Mutating a minibinder against a BlaI/MecI/CopY family regulator

Target, a BlaI/MecI/CopY family transcriptional regulator from Chloroflexota (possibly one domain of it): MGDEANIPAFKLGHTGLARIFGELEAQIMDVIWRLEEATVGDVVTHLEGDYHYNTIMTVMNRLVDKGFLVRRREGRAYIYSAVEDREAFLARVSRQVAEGLLRDFGRLAIAQFVDAADAIDPDLLDELRRLAGQKPEEGEA

Starting minibinder, 94 residues: GEIITVTAKKIEPQEGNPDGPFYLAEVDGNEFLVFKSDGVYYLSIIDEDGDVVYENPVADSPNVTPEVNLTNVEEYSKVTVTIKEDSVTLKIEQ

The two are predicted to dock like this:
């Protein structure tokens, strides 16, 4: 029942899904998240490249082996779907990265995160303040 | 360089596959596929990140042994593909 894939790496030199997946893998995941359920043929027709069926099937089956997709047999075809929806997956990745930074670097990670959030978008810092203010107050009990 | 010889696993086509059976071998985290599509045999190489680093036609009939020079694949210089009626053997040179 280990449904979720382990995130083996978060690549700092990339952006978006390419931080976690190869470029073709990322495109396949986005197609499947968009379609919810897909055959290999469905994925081939929705990709922007000219790929052969067996090539895409091989990559999709590796995504199953990695725990990002599941497949089931319906009649004479396999139907693929993602283990997690896109939002749940990205939240889990974000949580694992944040936990690692906090565990390894503690107060330094907090300081750098605050500074980075303010530099990227001041609204992110305001949101952080709002979320932090929601924590239970000591002495309430 | 080092030479690796492997017999690829034959995989039967599933429903909806427009191509026939294909042959798959994994070497050093890369996957080597040989399959027939529209009457032509292809070699595809998929790296460990799942990206296609090579995909080209290599033969139009079985019972041949094409040699493929790999100029844009960092780990390998040549792949010799022995295509039989019901088996594929790869000789991979680094």
């Amino acid at each position: 029942m280990g449904d979720e894939a382990n995130i083996p790496a978060f690549k700092l030199g990339h952006t978006g899904l390419a931080r976690i997946f190869g470029e073709l893998e990322a495109q396949i995941m986005d197609v499947i998240w968009r379609l919810e359920e897909a055959t290999v043929g469905d994925v081939v027709t929705h990709l922007e490249g000219d790929y052969h069926y067996n090539t895409i099937m091989t990559v999709m089956n590796r995504l199953v082996d990695k725990g990002f997709l599941v497949r089931r047999r319906e009649g004479r075809a396999y139907i693929y779907s993602a283990v997690e929806d896109r939002e749940a997956f990205l939240a889990r990745v974000s949580r694992q990265v944040a936990e690692g930074l906090l565990r390894d670097f503690g107060r330094l990670a907090i300081a750098q995160f605050v500074d980075a959030a303010d530099a990227i978008d001041p609204d992110l810092l305001d949101e952080l303040r709002r979320l932090a203010g929601q924590k239970p107050e000591e002495g309430e009990a | 360089g080092e030479i690796i010889t492997v017999t690829a696993k034959k995989i039967e086509p599933q429903e909806g596959n427009p191509d026939g059976p294909f042959y798959l071998a994994e070497v050093d985290g890369n996957e080597f596929l040989v399959f027939k599509s529209d009457g032509v045999y292809y070699l595809s190489i998929i790296d460990e990140d799942g990206d296609v680093v090579y995909e080209n036609p290599v033969a139009d009939s079985p019972n041949v042994t094409p040699e493929v020079n790999l100029t844009n694949v960092e780990e390998y210089s040549k792949v010799t593909v022995t295509i039989k009626e019901d088996s594929v053997t790869l000789k991979i040179e680094q």

The site centres on a target helix bearing Tyr53, Asn54, Thr55, Met57, Thr58, Val59 and Arg62, with His52 in the loop just before it. Target Gly22 to Leu24 and Arg76 to Tyr78 supply further patches. The binder meets this surface with strands 3 to 5 and several loops. Every structure here is computed rather than measured, as is every gain, loss or lack of change. Each variant is made from and compared with the best design so far, called the template.

1. E15D shortens a binder loop glutamate that lies against target Arg76, forming a salt bridge and a backbone-to-backbone hydrogen bond. Predicted binding is essentially unchanged. Asp15 keeps these interactions, so the length of the acid seems unimportant.

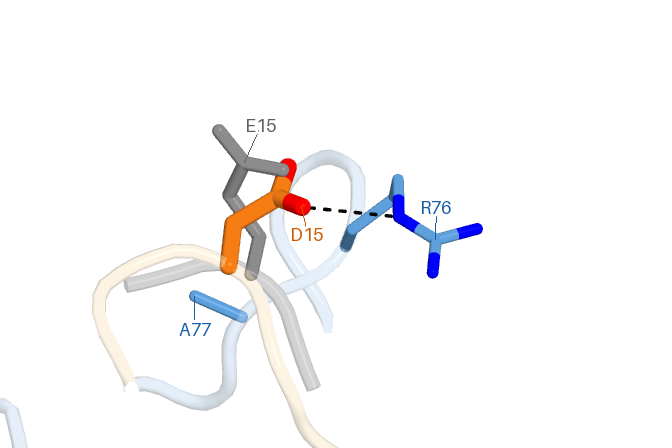
E15D beside target Arg76 and Ala77, with the old side chain gray, the new one orange and target residues blue. These views use one predicted model apiece and draw its polar contacts as dashes; a bond that most other predictions lack is treated as absent in the text.

2. L33Y + Y42Q replaces binder Leu33 (strand 3), which rests on target Thr58, and Tyr42 (strand 4), which rests on target His52. The variant underperforms by a wide margin in silico. Tyr33 reaches target Asn54, Thr55 and Thr58 and hydrogen-bonds to Thr55, while Gln42 only grazes His52. Losing the ring against His52 may outweigh the added contacts, though the two effects are not separated.

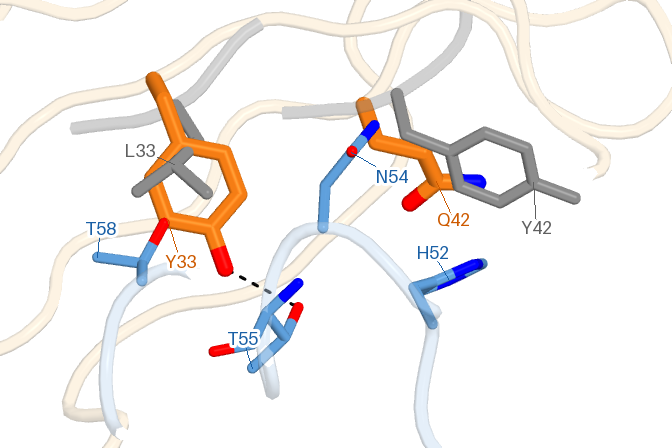
L33Y + Y42Q with target His52, Asn54, Thr55 and Thr58.

3. G29Y puts a ring on a binder loop glycine that just brushes target Arg62. The variant performs about as well as the template. Tyr29 hydrogen-bonds to Arg62 through its backbone, and the ring apparently adds little.

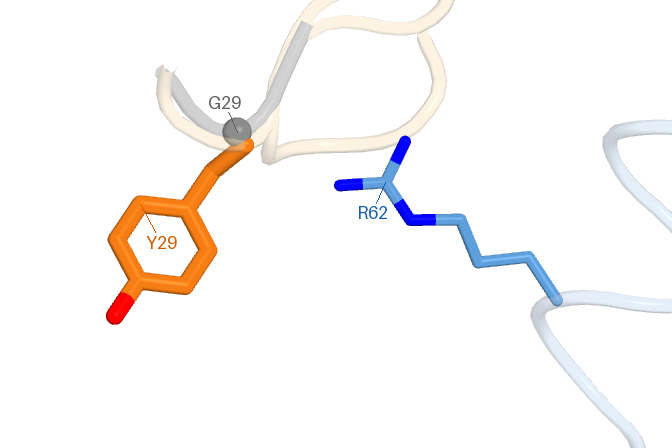
G29Y near target Arg62.

4. E31D + D60E alters binder Glu31 (strand 3), which lies along target Arg62 in a salt bridge, and loop residue Asp60, which has no lasting target contact. Predicted binding is improved, and this variant becomes the template. Asp31 keeps the salt bridge and now sits against target Thr58, while Glu60 stays unengaged. The shorter acid may fit the helix better, but neither mutation is tested alone.

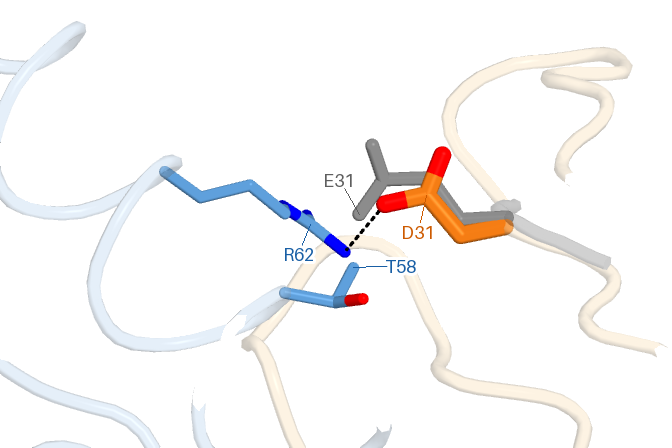
E31D with target Thr58 and Arg62.

5. N17D + I46V changes binder loop Asn17, which touches target Tyr53 and hydrogen-bonds to Asn54, and binder Ile46 (strand 4), which covers target Thr55, Thr58 and Val59. The computed effect is neutral. Asp17 retains only Tyr53 and Val46 only Val59. Binder Pro18 leaves Tyr53, while binder Leu33 picks up Thr55, perhaps offsetting part of the loss.

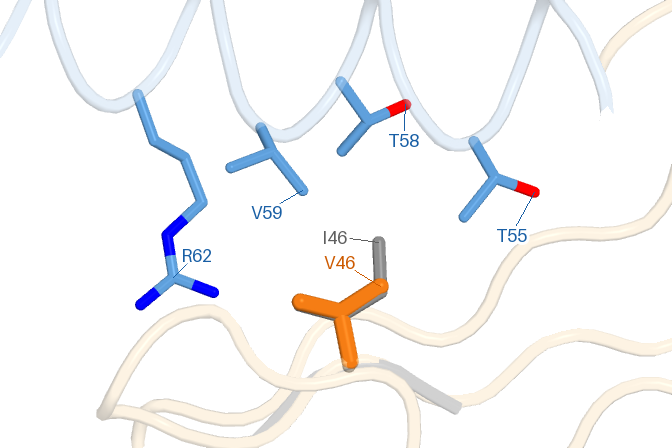
I46V with target Thr55, Thr58, Val59 and Arg62.

6. Y42Q + D49S removes the binder ring on target His52 and a loop aspartate that skims target Gly22, Glu25 and Arg62. Predicted binding is sharply reduced. The binder can no longer be placed reliably, so new contacts cannot be read. Y42Q, shared with variant 2, is the likelier cause.

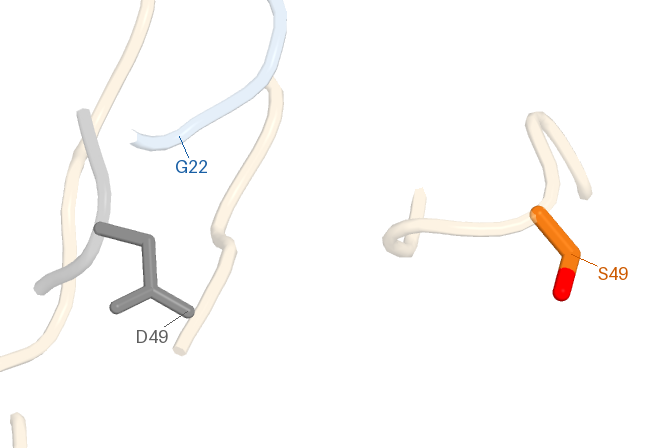
D49S near target Gly22, with the variant laid onto the template's pose.

7. E48N neutralizes a binder loop glutamate whose backbone hydrogen-bonds to target Arg62. In silico, little changes. Asn48 makes the same bond, as expected of an interaction that does not use the side chain.

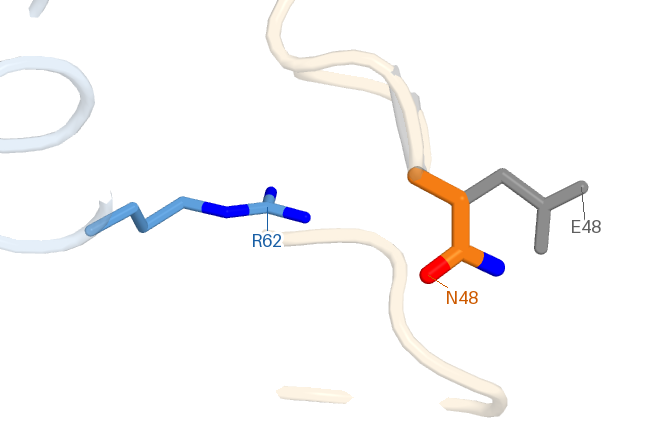
E48N beside target Arg62.

8. I46V + E48S trims binder Ile46, over target Thr55, Thr58 and Val59, and binder Glu48, backbone-bonded to target Arg62. The variant roughly matches the template. Val46 again holds only Val59, Ser48 keeps the bond, and the backbone of binder Gly29 adds another to Arg62. A smaller branched hydrophobe seems sufficient at position 46.

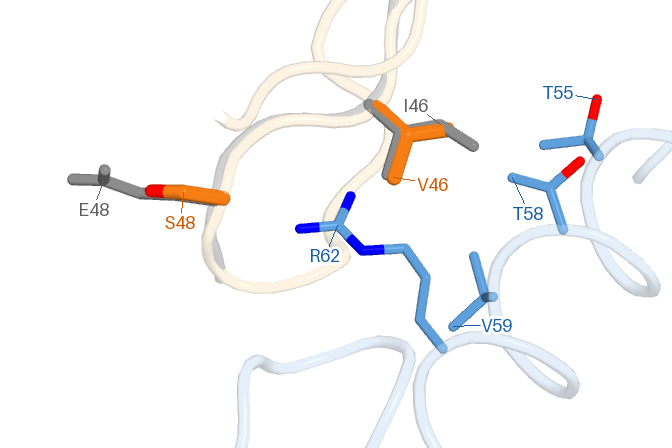
I46V + E48S with target Thr55, Thr58, Val59 and Arg62.

9. E55P places proline in binder strand 5, where Glu55 contacts target His52 and hydrogen-bonds to target Thr55. This variant underperforms in silico. Pro55 makes no persistent contact, although binder Ser44 now bonds to Thr55 and binder Val52 meets target Tyr51. The lost glutamate contacts may be responsible, and proline, lacking a backbone NH, may also disturb the strand.

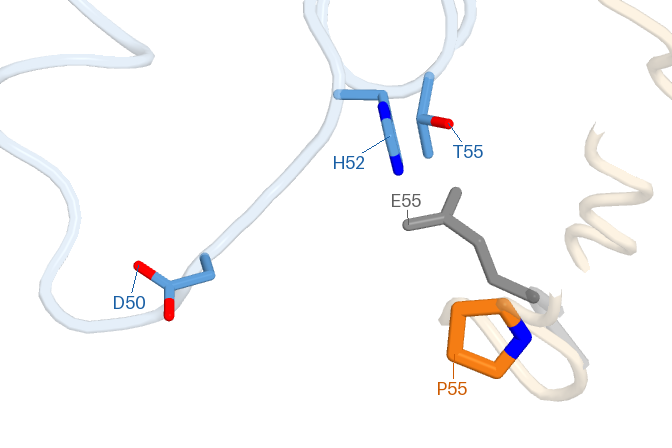
E55P with target Asp50, His52 and Thr55.

10. Q14E adds a charge to a binder loop residue that leans on target Tyr78. Predicted binding stays about level. Glu14 makes only glancing contact with target Tyr53, Met57 and Arg76 to Tyr78, while the backbone of binder Gly29 bonds to target Arg62. Close contact with Tyr78 appears dispensable, or its loss is compensated.

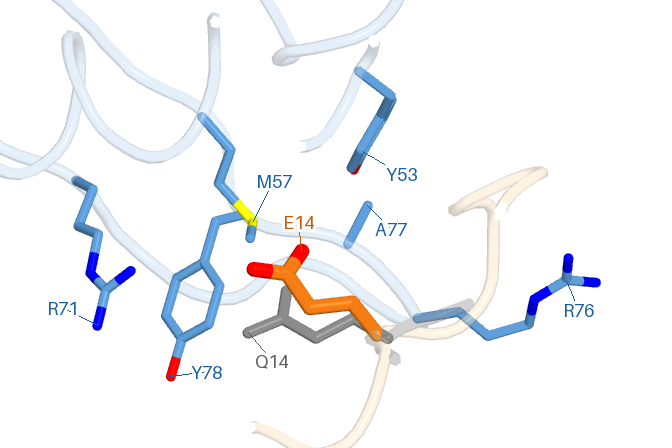
Q14E among target Tyr53, Met57, Arg71, Arg76, Ala77 and Tyr78.

11. L33S swaps the binder leucine on target Thr58 for a small polar residue. No clear change is predicted. Ser33 disengages, but binder Gly29 and Asp31 gain contacts with target Arg62, and the backbone of binder Glu48 bonds to target Lys66. These gains may balance the loss.

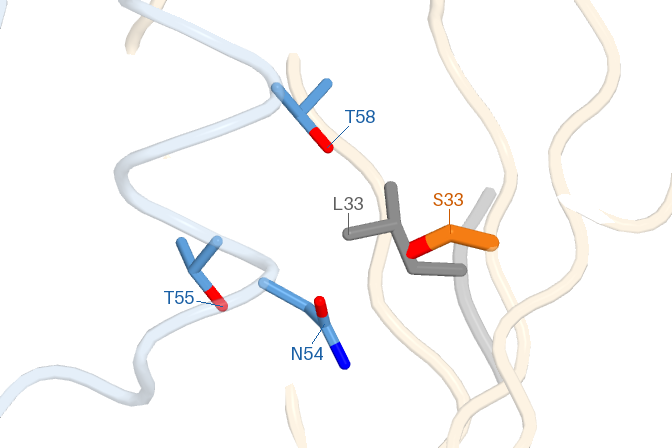
L33S with target Asn54, Thr55 and Thr58.

12. N17F + S37N replaces binder Asn17, which touches target Tyr53 and bonds to Asn54, and binder Ser37 (strand 3), at the fringe of target His52. The result is a computational tie. Phe17 trades the hydrogen bond for contact with target Met57 while keeping Tyr53, and Asn37 touches and hydrogen-bonds to His52. The added contacts bring no evident advantage, perhaps because they only repay the lost bond.

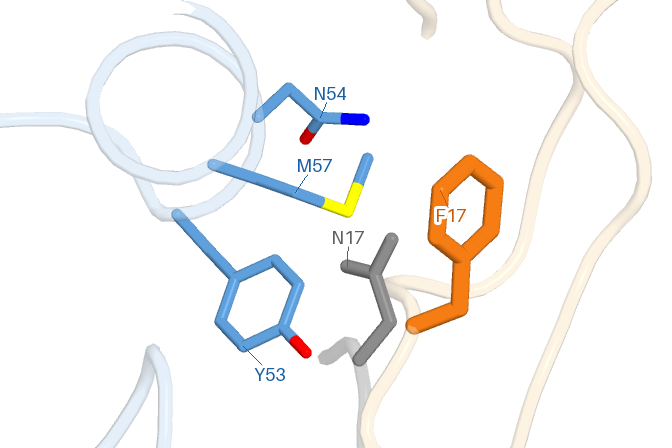
N17F with target Tyr53, Asn54 and Met57.

13. F22T + G29L changes two binder loop residues: Phe22, lying on target Asn54 and Met57, and Gly29, just within reach of target Arg62. Predicted binding falls steeply, and no dependable arrangement of the complex emerges. Position 29 tolerates tyrosine in variant 3, which casts suspicion on Thr22, but leucine or the combination could also be responsible.

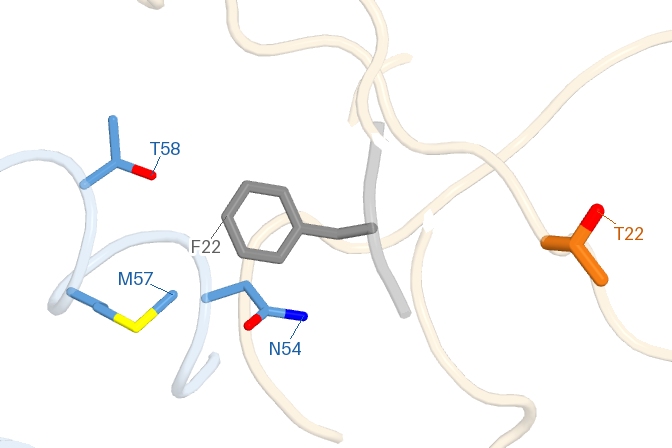
F22T with target Asn54, Met57 and Thr58, the variant overlaid on the template's pose.

14. F22P replaces the same binder ring, on target Asn54 and Met57, with proline. The variant outperforms the template in silico and takes its place. Pro22 touches only Asn54. New hydrogen bonds join the backbones of binder Gly20 and Gly29 to target Asn54 and Arg62 respectively, and binder Gln14 to the target Tyr78 backbone. Binder Leu33 loses target Thr58, and binder Ile46 loses target Thr55. Proline may hold the loop in a shape suited to the site, which threonine would not enforce.

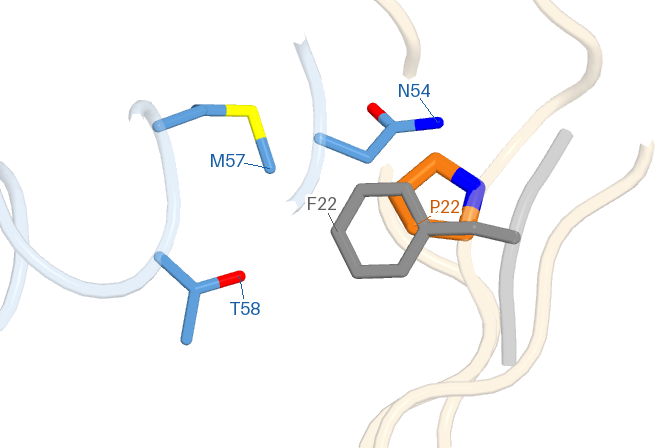
F22P with target Asn54, Met57 and Thr58.

15. L33H + D47W alters binder Leu33, now against target Asn54, and binder loop Asp47, whose backbone bonds to target Arg62. Predicted binding is reduced. His33 keeps Asn54 and hydrogen-bonds to target Thr58, but Trp47 finds no stable partner. Binder Glu48 also loses Arg62, binder Ser37 its bond to target His52, and binder Asp51 its contact with target Gly22. The bulky tryptophan plausibly displaces its loop, though His33 may contribute.

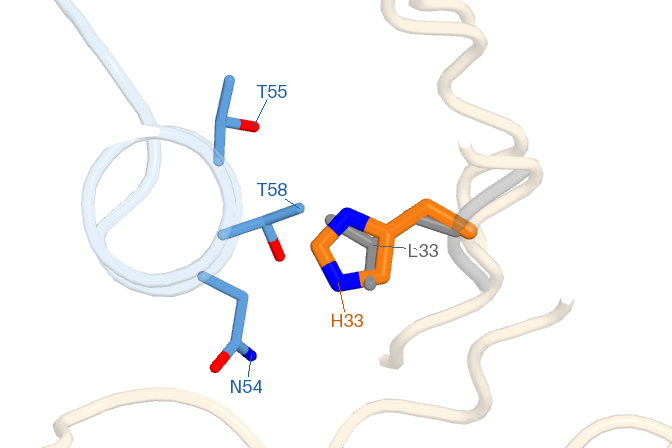
L33H with target Asn54, Thr55 and Thr58.

16. P22F + D31Y reverts binder Pro22, on target Asn54, and replaces binder Asp31, which touches target Thr58 and forms a salt bridge with Arg62. The pair underperforms in silico. Phe22 regains target Met57, but binder Gly20 loses its bond to Asn54. Tyr31 touches Thr58 and Arg62 without the charge pairing. Undoing F22P could explain the drop alone, so the cost of losing the salt bridge is uncertain.

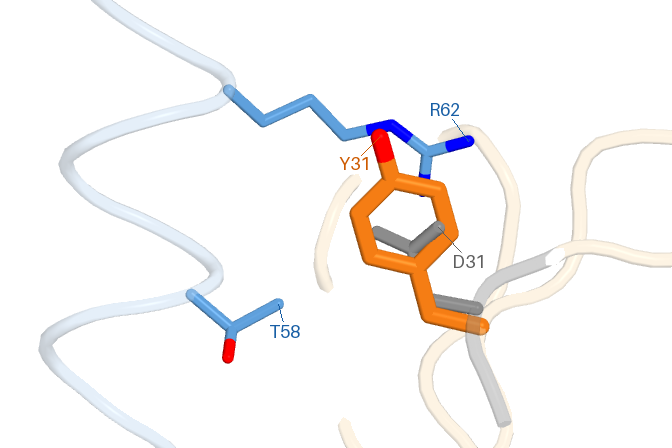
D31Y with target Thr58 and Arg62.

17. Y42K exchanges the binder tyrosine on target His52 for lysine. Predicted binding is greatly reduced, with no trustworthy placement of the binder. This single mutation isolates position 42. Together with the two Y42Q variants, it suggests that His52 needs a broad, flat partner that flexible polar chains cannot supply.

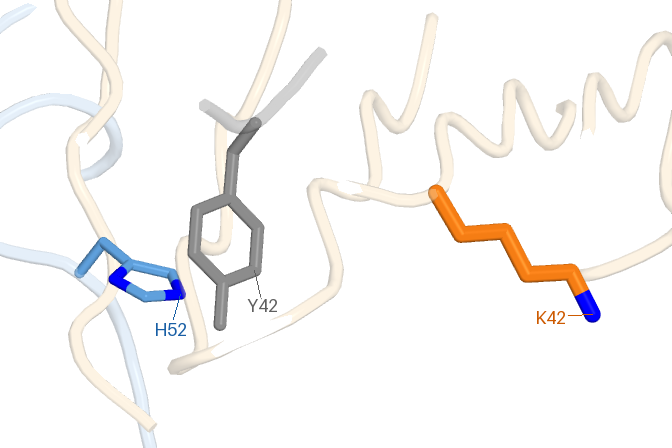
Y42K beside target His52, with the variant superposed on the template's pose.

18. P13D + G50I changes binder loop residues Pro13, which has no regular target contact, and Gly50, which lightly brushes target Leu24, Glu25 and Val59. The variant underperforms in silico. Asp13 stays unengaged, while Ile50 presses against target Glu25, Val59, Arg62 and Lys66. Binder Gly29, Asp47 and Glu48 all lose their backbone bonds to Arg62, so Ile50 probably crowds the arginine, though an effect of Asp13 is not excluded.

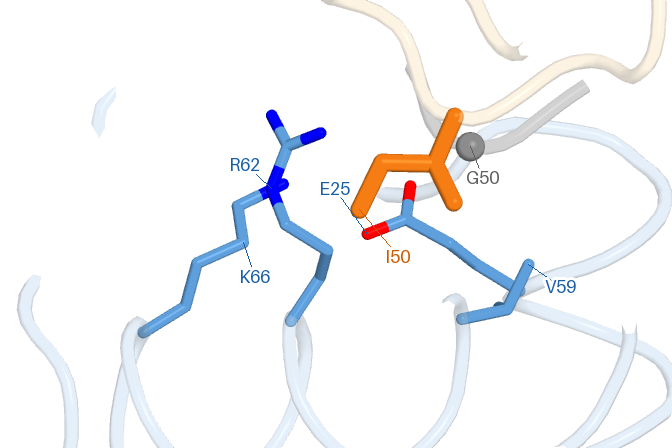
G50I with target Glu25, Val59, Arg62 and Lys66.

The best design is variant 14, carrying F22P + E31D + D60E. It far outperforms the start in silico, and its interface is modelled with confidence.

Final sequence: GEIITVTAKKIEPQEGNPDGPPYLAEVDGNDFLVFKSDGVYYLSIIDEDGDVVYENPVAESPNVTPEVNLTNVEEYSKVTVTIKEDSVTLKIEQ

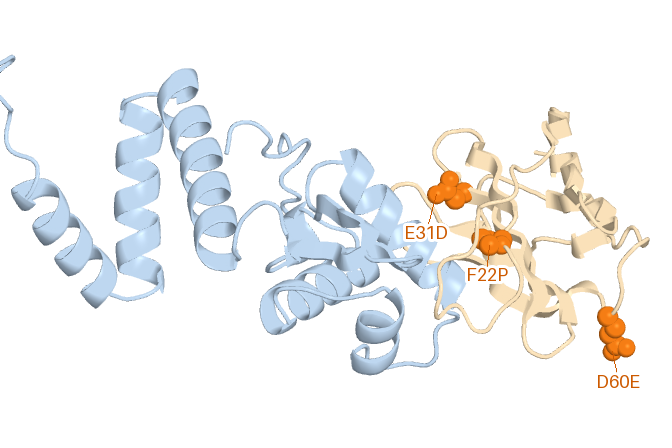
The final complex, with the target pale blue, the binder pale orange and side chains that differ from the start as orange spheres.

The predictions favor a binder that surrounds target His52 and Arg62. At His52, the clearest need is the ring of binder Tyr42, since every variant with glutamine or lysine there fares far worse. Binder Phe35, Ser37 and Glu55 accompany it, and glutamate is preferred to proline at 55. At Arg62, the favored arrangement is a short acid at binder position 31 plus backbone hydrogen bonds from positions 29, 47 and 48. Bulk at 47 or 50 is best avoided, although both were tested only in paired mutations.

Against target Asn54, the predictions favor proline at binder position 22, probably for its loop shape. Isoleucine or valine at 46 covers target Val59. Binder Asp51 bonds to the backbone of target Glu23 and Leu24, but like Phe35 it is never varied. Binder positions 14, 15, 17, 37 and 48 accept the substitutions tried, and 33 accepts serine. Added contacts alone do not improve predicted binding, and they are a poor trade for those at His52 or Arg62.